# Substitutions in a minibinder against a Pseudomonas HPt domain

The target was an HPt domain-containing protein from Pseudomonas, and the sequence used may be just one of its domains. HPt domains generally relay phosphoryl groups between signalling proteins.

Target sequence: MHTLVGSEPTMLQHILSELLSNNRTDLQTLETLLRDQATAELSELAHRIKGAARVVKGEQLVESCRQLEDACQSPDLNMPLVSDCVEQVKQAIVTLEQQLLEQYDGSAPLAG

Starting minibinder, 63 residues: MTLEELVEIVEENAEYFSPSWESLMIFAILVMGKSVEEVGEFIMEQIESVKRFRRRRRRRRRQ

Co-folded model of the target and the binder:
């Protein structure tokens, strides 16, 4: 009989693992859309990511997504600016991921 | 409303969310202590906001 939640992967550990995997999908999609100069799709993806960031109060990610949206919506597109904004979104995703890991349990390694 | 019902809404409406949305909302409820009602408002706002964003994008491309 198990009374200790941590003897098997907990639901929270599984959720964090899914978050890390889904963050990698977002990073890859951002790069693909930038490479294809698909600024309309970039703006929509930034909009969807921004909503998720608001739920967890990821203010850096919210702001970087807003800046990417604005850059993609400019009638005179500045692709170097769009690229810089994408890099800032990618950095903010990684930063938020680290912050959430620290908030949950920043010192506990995954048991193998 | 329950957390499971929120998960079902996100999964049934996946086109309005990013891949990490479900995990982040569950984290917000279970770790950050947000209420199911507050997160539900984020979900409904997200769906409406993406729908509005898509309509505005189509109209802005008109010169």
């Amino acid at each position: 009989m198990h009374t200790l939640v941590g003897s098997e992967p907990t639901m929270l550990q599984h959720i964090l693992s899914e978050l890390l995997s889904n963050n990698r999908t977002d990073l890859q999609t951002l790069e693909t859309l930038l490479r294809d100069q698909a600024t309309a799709e970039l703006s929509e993806l930034a909009h969807r990511i921004k909503g998720a960031a608001r739920v967890v109060k990821g203010e850096q990610l919210v702001e970087s997504c807003r800046q990417l949206e604005d850059a993609c919506q400019s009638p005179d597109l500045n692709m170097p600016l769009v690229s810089d904004c994408v890099e800032q979104v990618k950095q903010a995703i990684v930063t938020l991921e680290q912050q959430l890991l620290e908030q949950y349990d920043g010192s506990a390694p995954l048991a193998g | 409303m329950t957390l499971e019902e929120l998960v079902e809404i996100v999964e049934e409406n996946a086109e309005y969310f990013s891949p990490s949305w479900e995990s982040l909302m569950i984290f917000a409820i279970l770790v950050m202590g947000k209420s199911v009602e507050e997160v539900g408002e984020f979900i409904m706002e997200q769906i409406e906001s993406v729908k509005r964003f898509r309509r505005r994008r189509r109209r802005r491309r008109r010169q």

The site was almost entirely helical. Target L12, I15, L16, L19, A52, V55, V56 and L100 offered hydrophobic surface to the binder's second helix. Target N22, T25, D26, R48 and I49 met the binder loop leading into that helix, while target S43, E44 and H47 faced the binder's third helix.

All structures and changes in binding described here were computed, and none was checked by measurement. Each substitution was made in the binder, starting from the best design so far.

## 1. L30->K

With L30->K in the sequence, predicted affinity was about the same as for the starting design. In the second helix, binder L30 had rested against target L12, whereas lysine lay against target M11 and I15. The hydrocarbon stretch below lysine's charged tip may have stood in for leucine. The substitution was not kept.

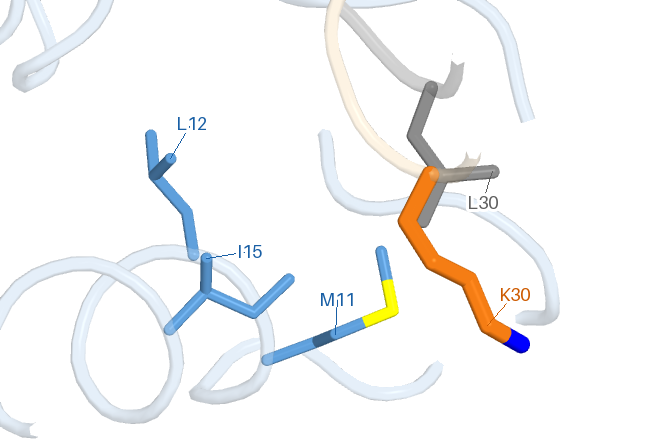
Binder L30->K is shown with the old side chain in gray, the new one in orange, and target M11, L12 and I15 in blue. Throughout, dashed lines are the polar contacts of just the one model drawn; only those that persist from model to model count as bonds in the text.

## 2. S18->W

Modelled engagement of the target by the S18->W variant waned. The binder's small loop serine had fitted against target R48 and I49. Tryptophan hydrogen-bonded to target D26 and reached I49, A52, L61 and I93, but binder W21 lost its hydrogen bond to the backbone of target R48. The bulky ring may have gained its contacts by unseating the residues around it, and serine stayed.

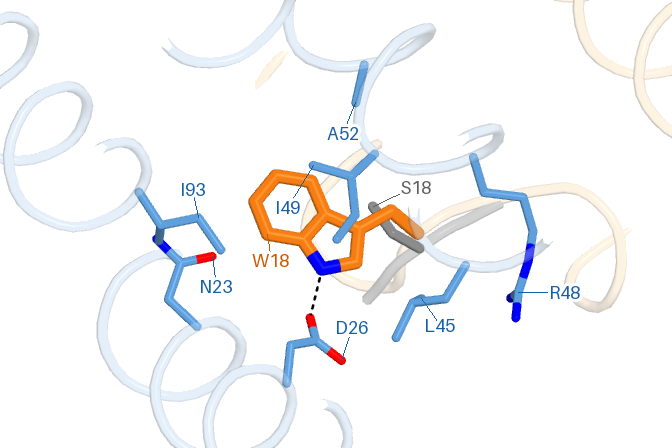
Binder S18->W is shown among target residues including D26, R48, I49, A52 and I93.

## 3. R60->K

R60->K was predicted to weaken binding. Binder R60, late in the third helix, had only grazed target Q73, and lysine made no lasting contact. Binder F53 also came away from target H47, and binder R57 lost its hydrogen bond to the backbone of target A40. Because the positive charge was preserved and the original contact was marginal, any effect was probably indirect. Arginine was retained.

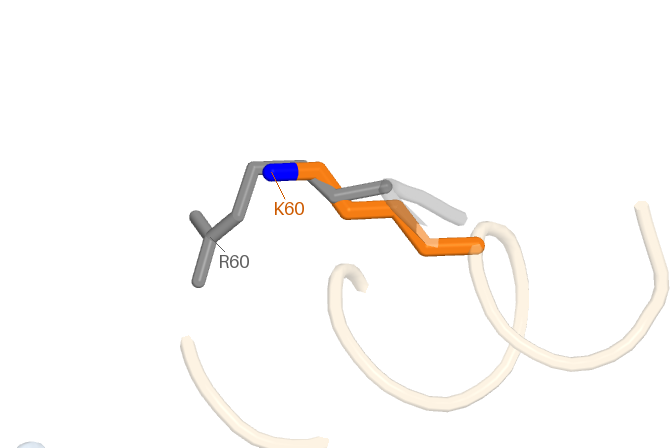
Binder R60->K is shown with the old binder laid onto the new pose and no target residue near enough to draw.

## 4. R57->N

Once R57->N was introduced, computed affinity was essentially unchanged. In the third helix, binder R57 had touched target A40, hydrogen-bonded to its backbone and formed a salt bridge with target E44. The shorter asparagine merely brushed A40. This suggested that arginine's interactions brought little net benefit, as is common when water competes for charged groups. The starting design remained the best design so far.

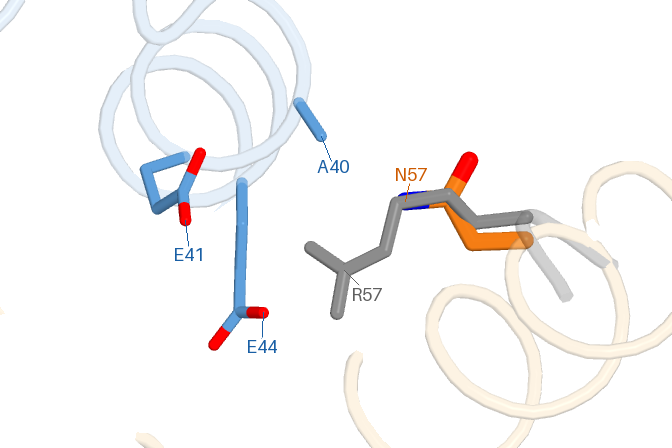
Binder R57->N is shown with target A40, E41 and E44.

## 5. Q46->W

The Q46->W variant was predicted to engage the target less well. Binder Q46, in the third helix, had hydrogen-bonded to the backbone of target R48. Tryptophan instead lay against target H47, K50 and G51. A rigid aromatic ring may have suited this stretch of target helix less well than a flexible polar chain, and it was not adopted.

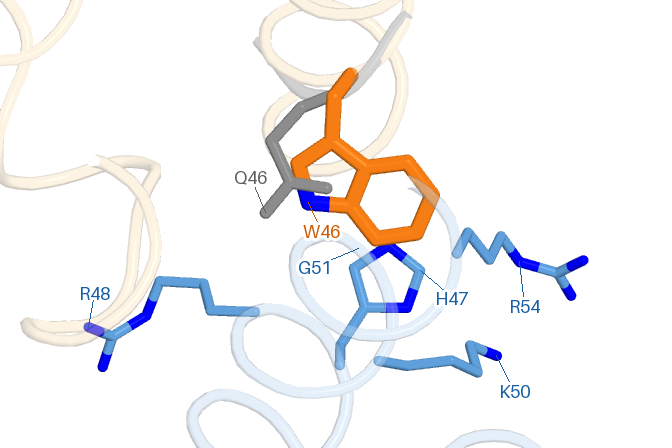
Binder Q46->W is shown with target H47, R48, K50, G51 and R54.

## 6. S23->A

The calculations predicted weaker binding for S23->A. At this position in the binder's second helix, serine and alanine both contacted target L19. Elsewhere, binder E45 gained a salt bridge with target R54, while binder R57 lost its hydrogen bond to the backbone of target A40. The local contacts did not explain the decline, and the substitution was dropped.

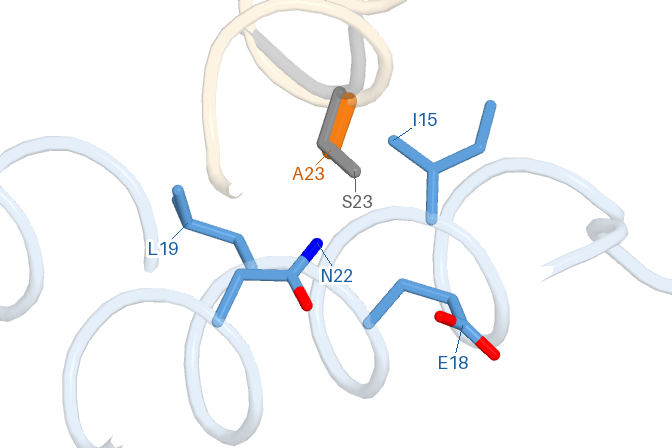
Binder S23->A is shown with target I15, E18, L19 and N22.

## 7. R57->E

With R57->E in place, predicted affinity was higher. Glutamate gave up arginine's contacts with target A40 and E44 and hydrogen-bonded to target Q73. Asparagine had shed the old interactions without benefit, so the gain plausibly came from the new bond, or from placing a negative charge in the binder's arginine-rich tail. This became the best design so far, and E57 was carried forward.

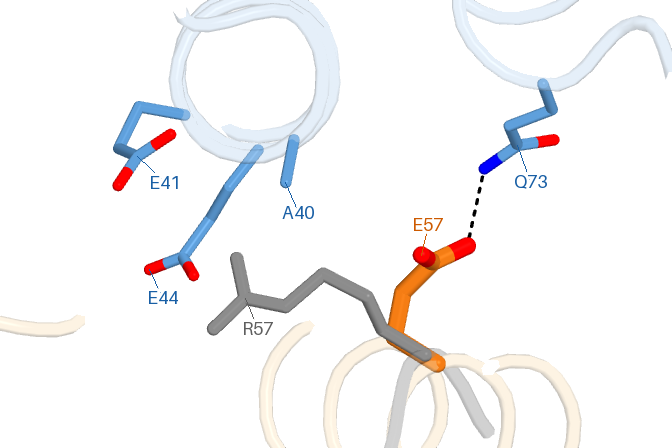
Binder R57->E is shown with target A40, E41, E44 and Q73.

## 8. S49->N

Modelled engagement by the S49->N variant fell sharply. Binder S49, in the third helix, had hydrogen-bonded to target H47. With asparagine, the bond to H47 involved the binder's backbone instead. Serine's short hydroxyl may have had a reach that the longer amide could not reproduce, although the visible change was small for so large a loss. Serine was kept.

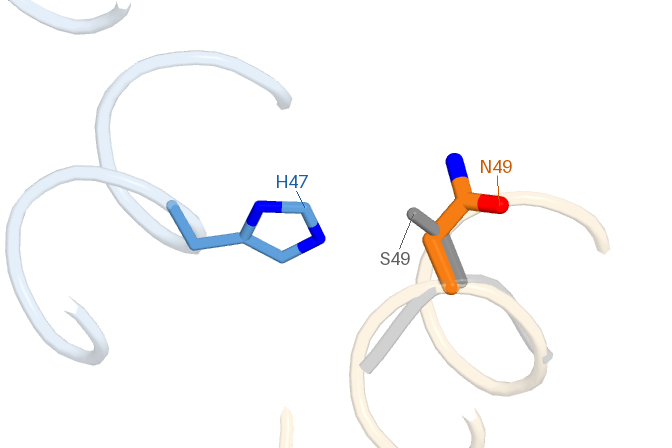
Binder S49->N is shown with target H47.

## 9. L24->A

L24->A was predicted to leave binding about the same. Binder L24, in the second helix, had nestled against target L19, A52 and V56, which alanine only skimmed. Meanwhile, binder S18 gained a hydrogen bond to target D26, binder S20 met target N23, and binder F27 reached target L19. These adjustments may have offset the lost hydrophobic contact. The best design so far kept leucine.

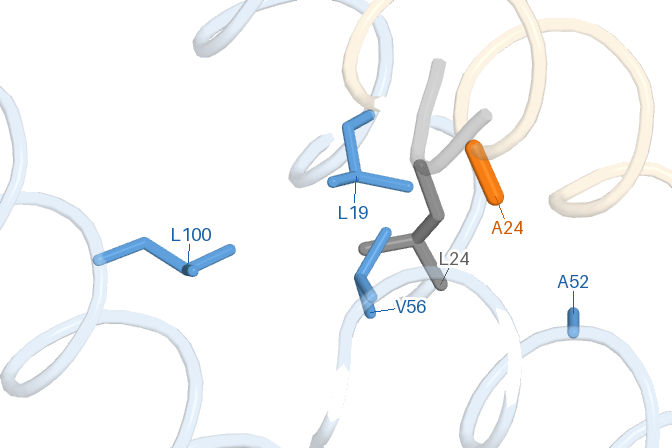
Binder L24->A is shown with target L19, A52, V56 and L100.

## 10. R54->Y

After R54->Y, expected affinity stayed roughly level. Binder R54, in the third helix, had formed a salt bridge with target E44. Tyrosine still leaned on E44 and hydrogen-bonded to target R48. Binder E15 and V50 also gained contacts with R48, while binder F17 and Q46 lost their hydrogen bonds to it. The exchange appeared to be an even trade and was not carried forward.

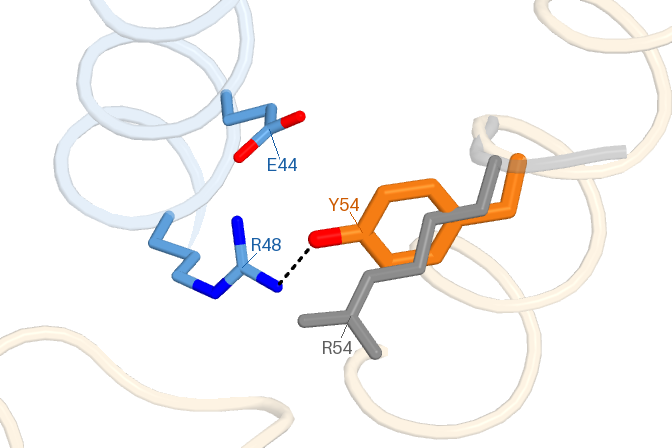
Binder R54->Y is shown with target E44 and R48.

## 11. S23->P

Predicted engagement of the target by the S23->P variant intensified. In the best design so far, binder S23 had touched target L19 and hydrogen-bonded to target N22. Proline lost that bond but settled against both target E18 and L19.

Proline is often tolerated in the first turn of a helix, where its missing backbone hydrogen matters little. Near the start of the second helix, its ring may have steadied the backbone and added contact surface in a way alanine could not. The design with P23 and E57 became the best design so far.

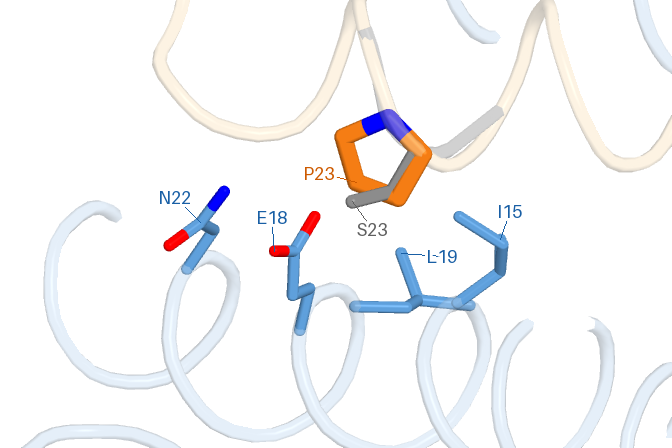
Binder S23->P is shown with target I15, E18, L19 and N22.

## 12. L24->A

Made this time beside binder P23, L24->A was again predicted to leave binding about unchanged. Leucine's close fit against target L19, A52 and V56 dwindled to glancing contact. The binder loop rearranged its contacts: S18 left target R48 and I49 for a hydrogen bond to D26, and binder S20 met target N22 and N23. Binder P19 lost its backbone hydrogen bond to target N22. Gains and losses may again have balanced, and leucine stayed.

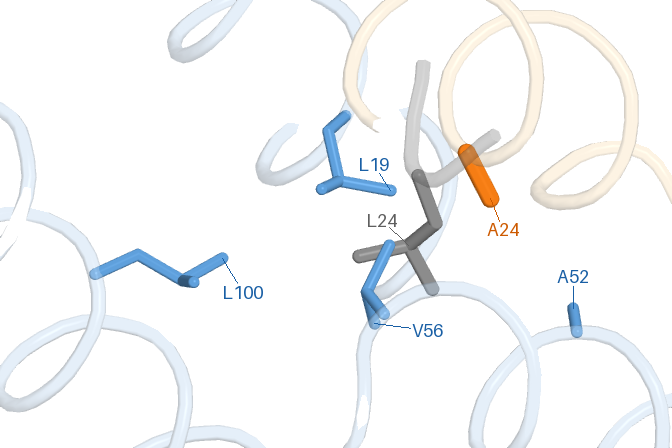
Binder L24->A is shown beside target L19, A52, V56 and L100.

## 13. Q46->F

With Q46->F in the sequence, computed affinity was lower. In this background, binder Q46 had only lightly touched target H47, R48 and G51, and phenylalanine pressed against all of them. There was no steady glutamine hydrogen bond to lose here. Together with the tryptophan design, this suggested that aromatic bulk itself was unwelcome, even where it added contact. Glutamine was retained.

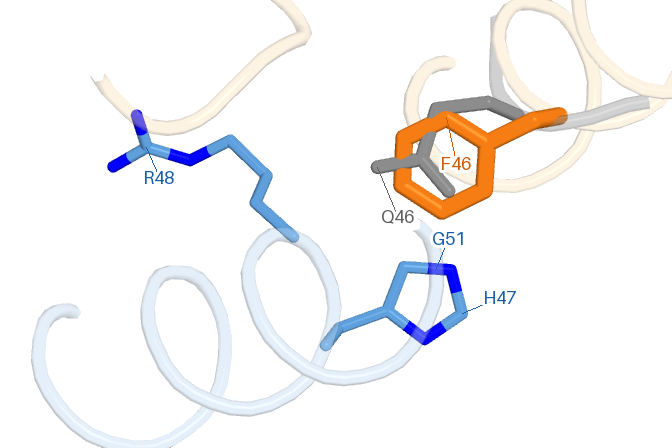
Binder Q46->F is shown with target H47, R48 and G51.

## 14. F17->W

The F17->W variant was predicted to engage the target far more weakly. Both residues hydrogen-bonded to target R48 through the backbone of the binder loop. However, binder S18 lost contact with R48, and binder P19 with target D26. The larger ring may have altered the loop's shape, so phenylalanine could have mattered for more than its direct contact. The substitution was discarded.

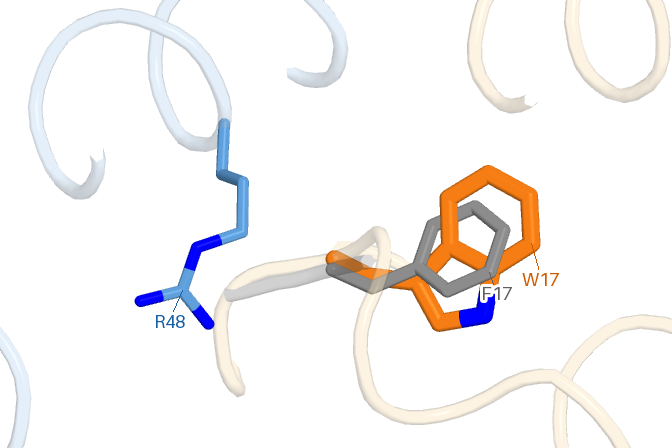
Binder F17->W is shown with target R48.

## 15. F17->L

F17->L was predicted to weaken binding. Leucine preserved the backbone hydrogen bond to target R48. Binder Q46 and V50 gained contacts, but binder R54 came near the similarly charged target R48. Leucine is hydrophobic but lacks a flat ring, and it may have supported the loop less well. The best design so far kept phenylalanine.

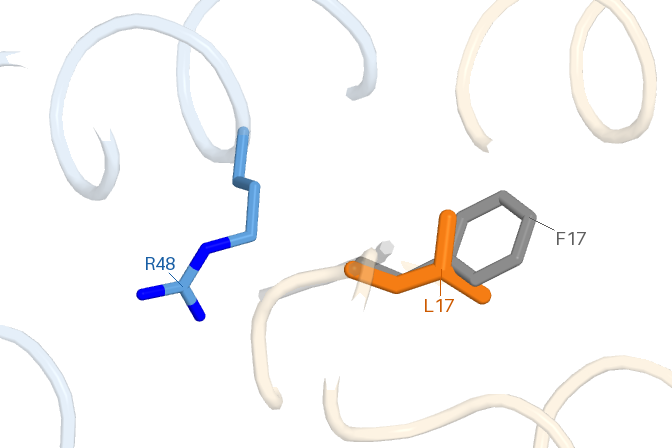
Binder F17->L is shown with target R48.

## 16. F17->E

Once F17->E was introduced, predicted affinity was much lower. The backbone hydrogen bond to target R48 persisted, while binder S18 lost its contact with that residue. An acid might seem a natural partner for arginine, but no salt bridge appeared. Replacing a hydrophobic ring with a charge may instead have unsettled the loop, and glutamate was not kept.

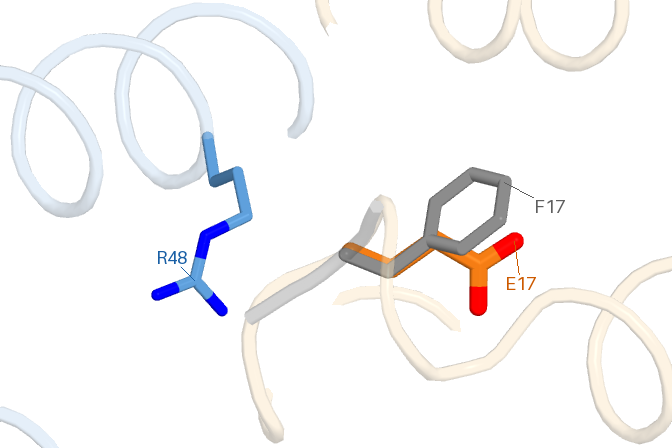
Binder F17->E is shown with target R48.

## 17. S18->G

Modelled engagement by the S18->G variant dropped steeply. Where binder S18 had fitted against target R48 and I49, glycine scarcely reached R48, and binder P19 came away from target T25. Glycine removes the side chain and frees the backbone, either of which could have loosened this loop. Serine remained.

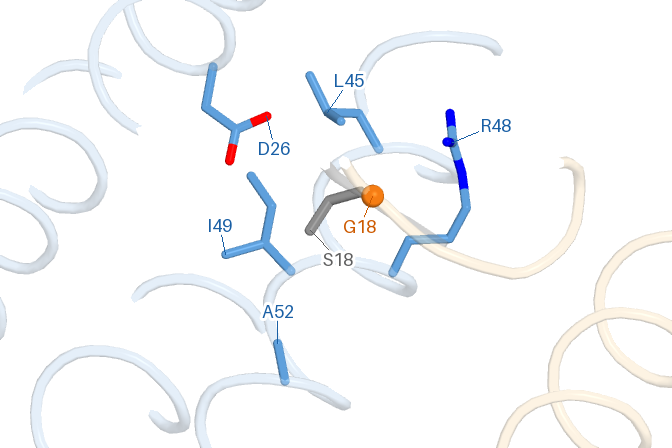
Binder S18->G is shown with target D26, L45, R48, I49 and A52.

## 18. F17->D

The calculations predicted much weaker binding for F17->D. Aspartate kept the backbone hydrogen bond to target R48, but binder W21 lost both its bond to the R48 backbone and its contact with target V55. Every replacement for binder F17 had kept the direct bond and still fared worse, which pointed to an indirect, structural role for its ring. Aspartate was set aside.

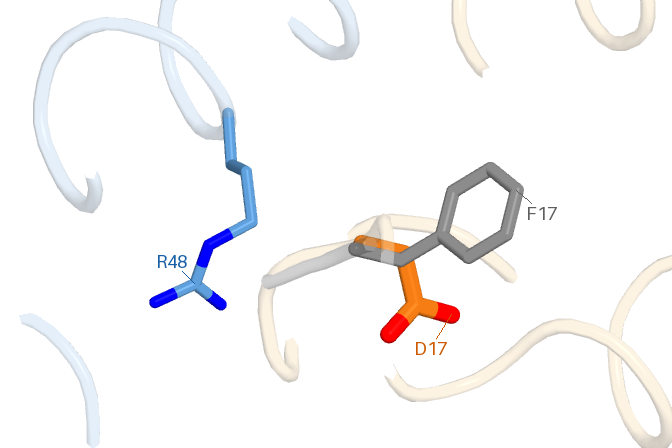
Binder F17->D is shown with target R48.

## 19. S18->T

With S18->T in place, expected affinity was about the same. Threonine sat against target R48 and I49 as serine had, although binder P19 lost contact with target D26. Compared with tryptophan and glycine, another small hydroxyl-bearing side chain seemed to preserve the fit. It offered no clear gain and was not adopted.

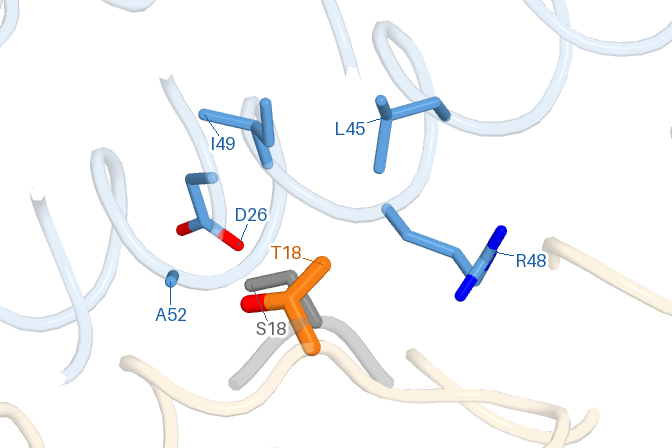
Binder S18->T is shown with target D26, L45, R48, I49 and A52.

## The final design and what the target wants

The best design overall was design 11, which combined S23->P with R57->E. It was predicted to bind better than the starting design, and its interface was modelled with confidence.

Final sequence: MTLEELVEIVEENAEYFSPSWEPLMIFAILVMGKSVEEVGEFIMEQIESVKRFRRRERRRRRQ

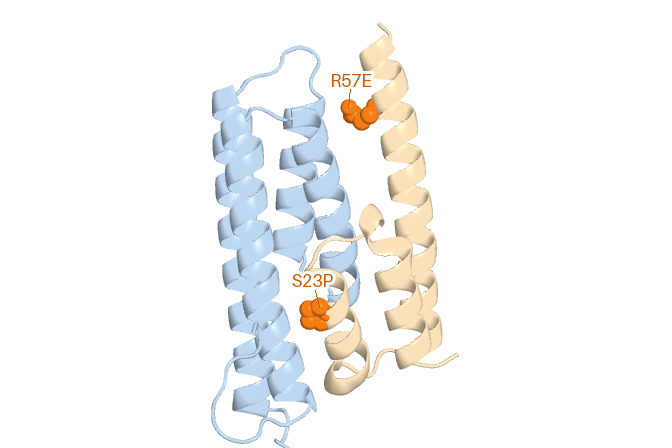
The final complex is shown with the target in pale blue, the binder in pale orange, and the substituted side chains P23 and E57 as orange spheres.

The predictions favored preserving the binder loop that met target N22, D26, R48 and I49. That meant phenylalanine at binder position 17 and serine or threonine at 18, with P19 supplying further contacts. In the second helix they favored proline at 23, against target E18 and L19. Binder W21, I26, F27, V31 and M32 covered the hydrophobic surface, though their importance was not tested by substitution. Alanine at 24 and lysine at 30 were tolerated.

Along the third helix, where binder F42 and F53 also contacted the target, the predictions favored serine at 49 for its bond to target H47, glutamine at 46, and arginine over lysine at 60. Binder position 54 accepted arginine or tyrosine. Glutamate was preferred at 57, although its bond to target Q73 was not among the final design's contacts, leaving the reason uncertain.

The predictions weighed most heavily against tryptophan or an acid at binder position 17, glycine at 18 and asparagine at 49. They also disfavored leucine at 17, alanine at 23, and the aromatic rings tried at 18 and 46, even though those rings touched more of the target.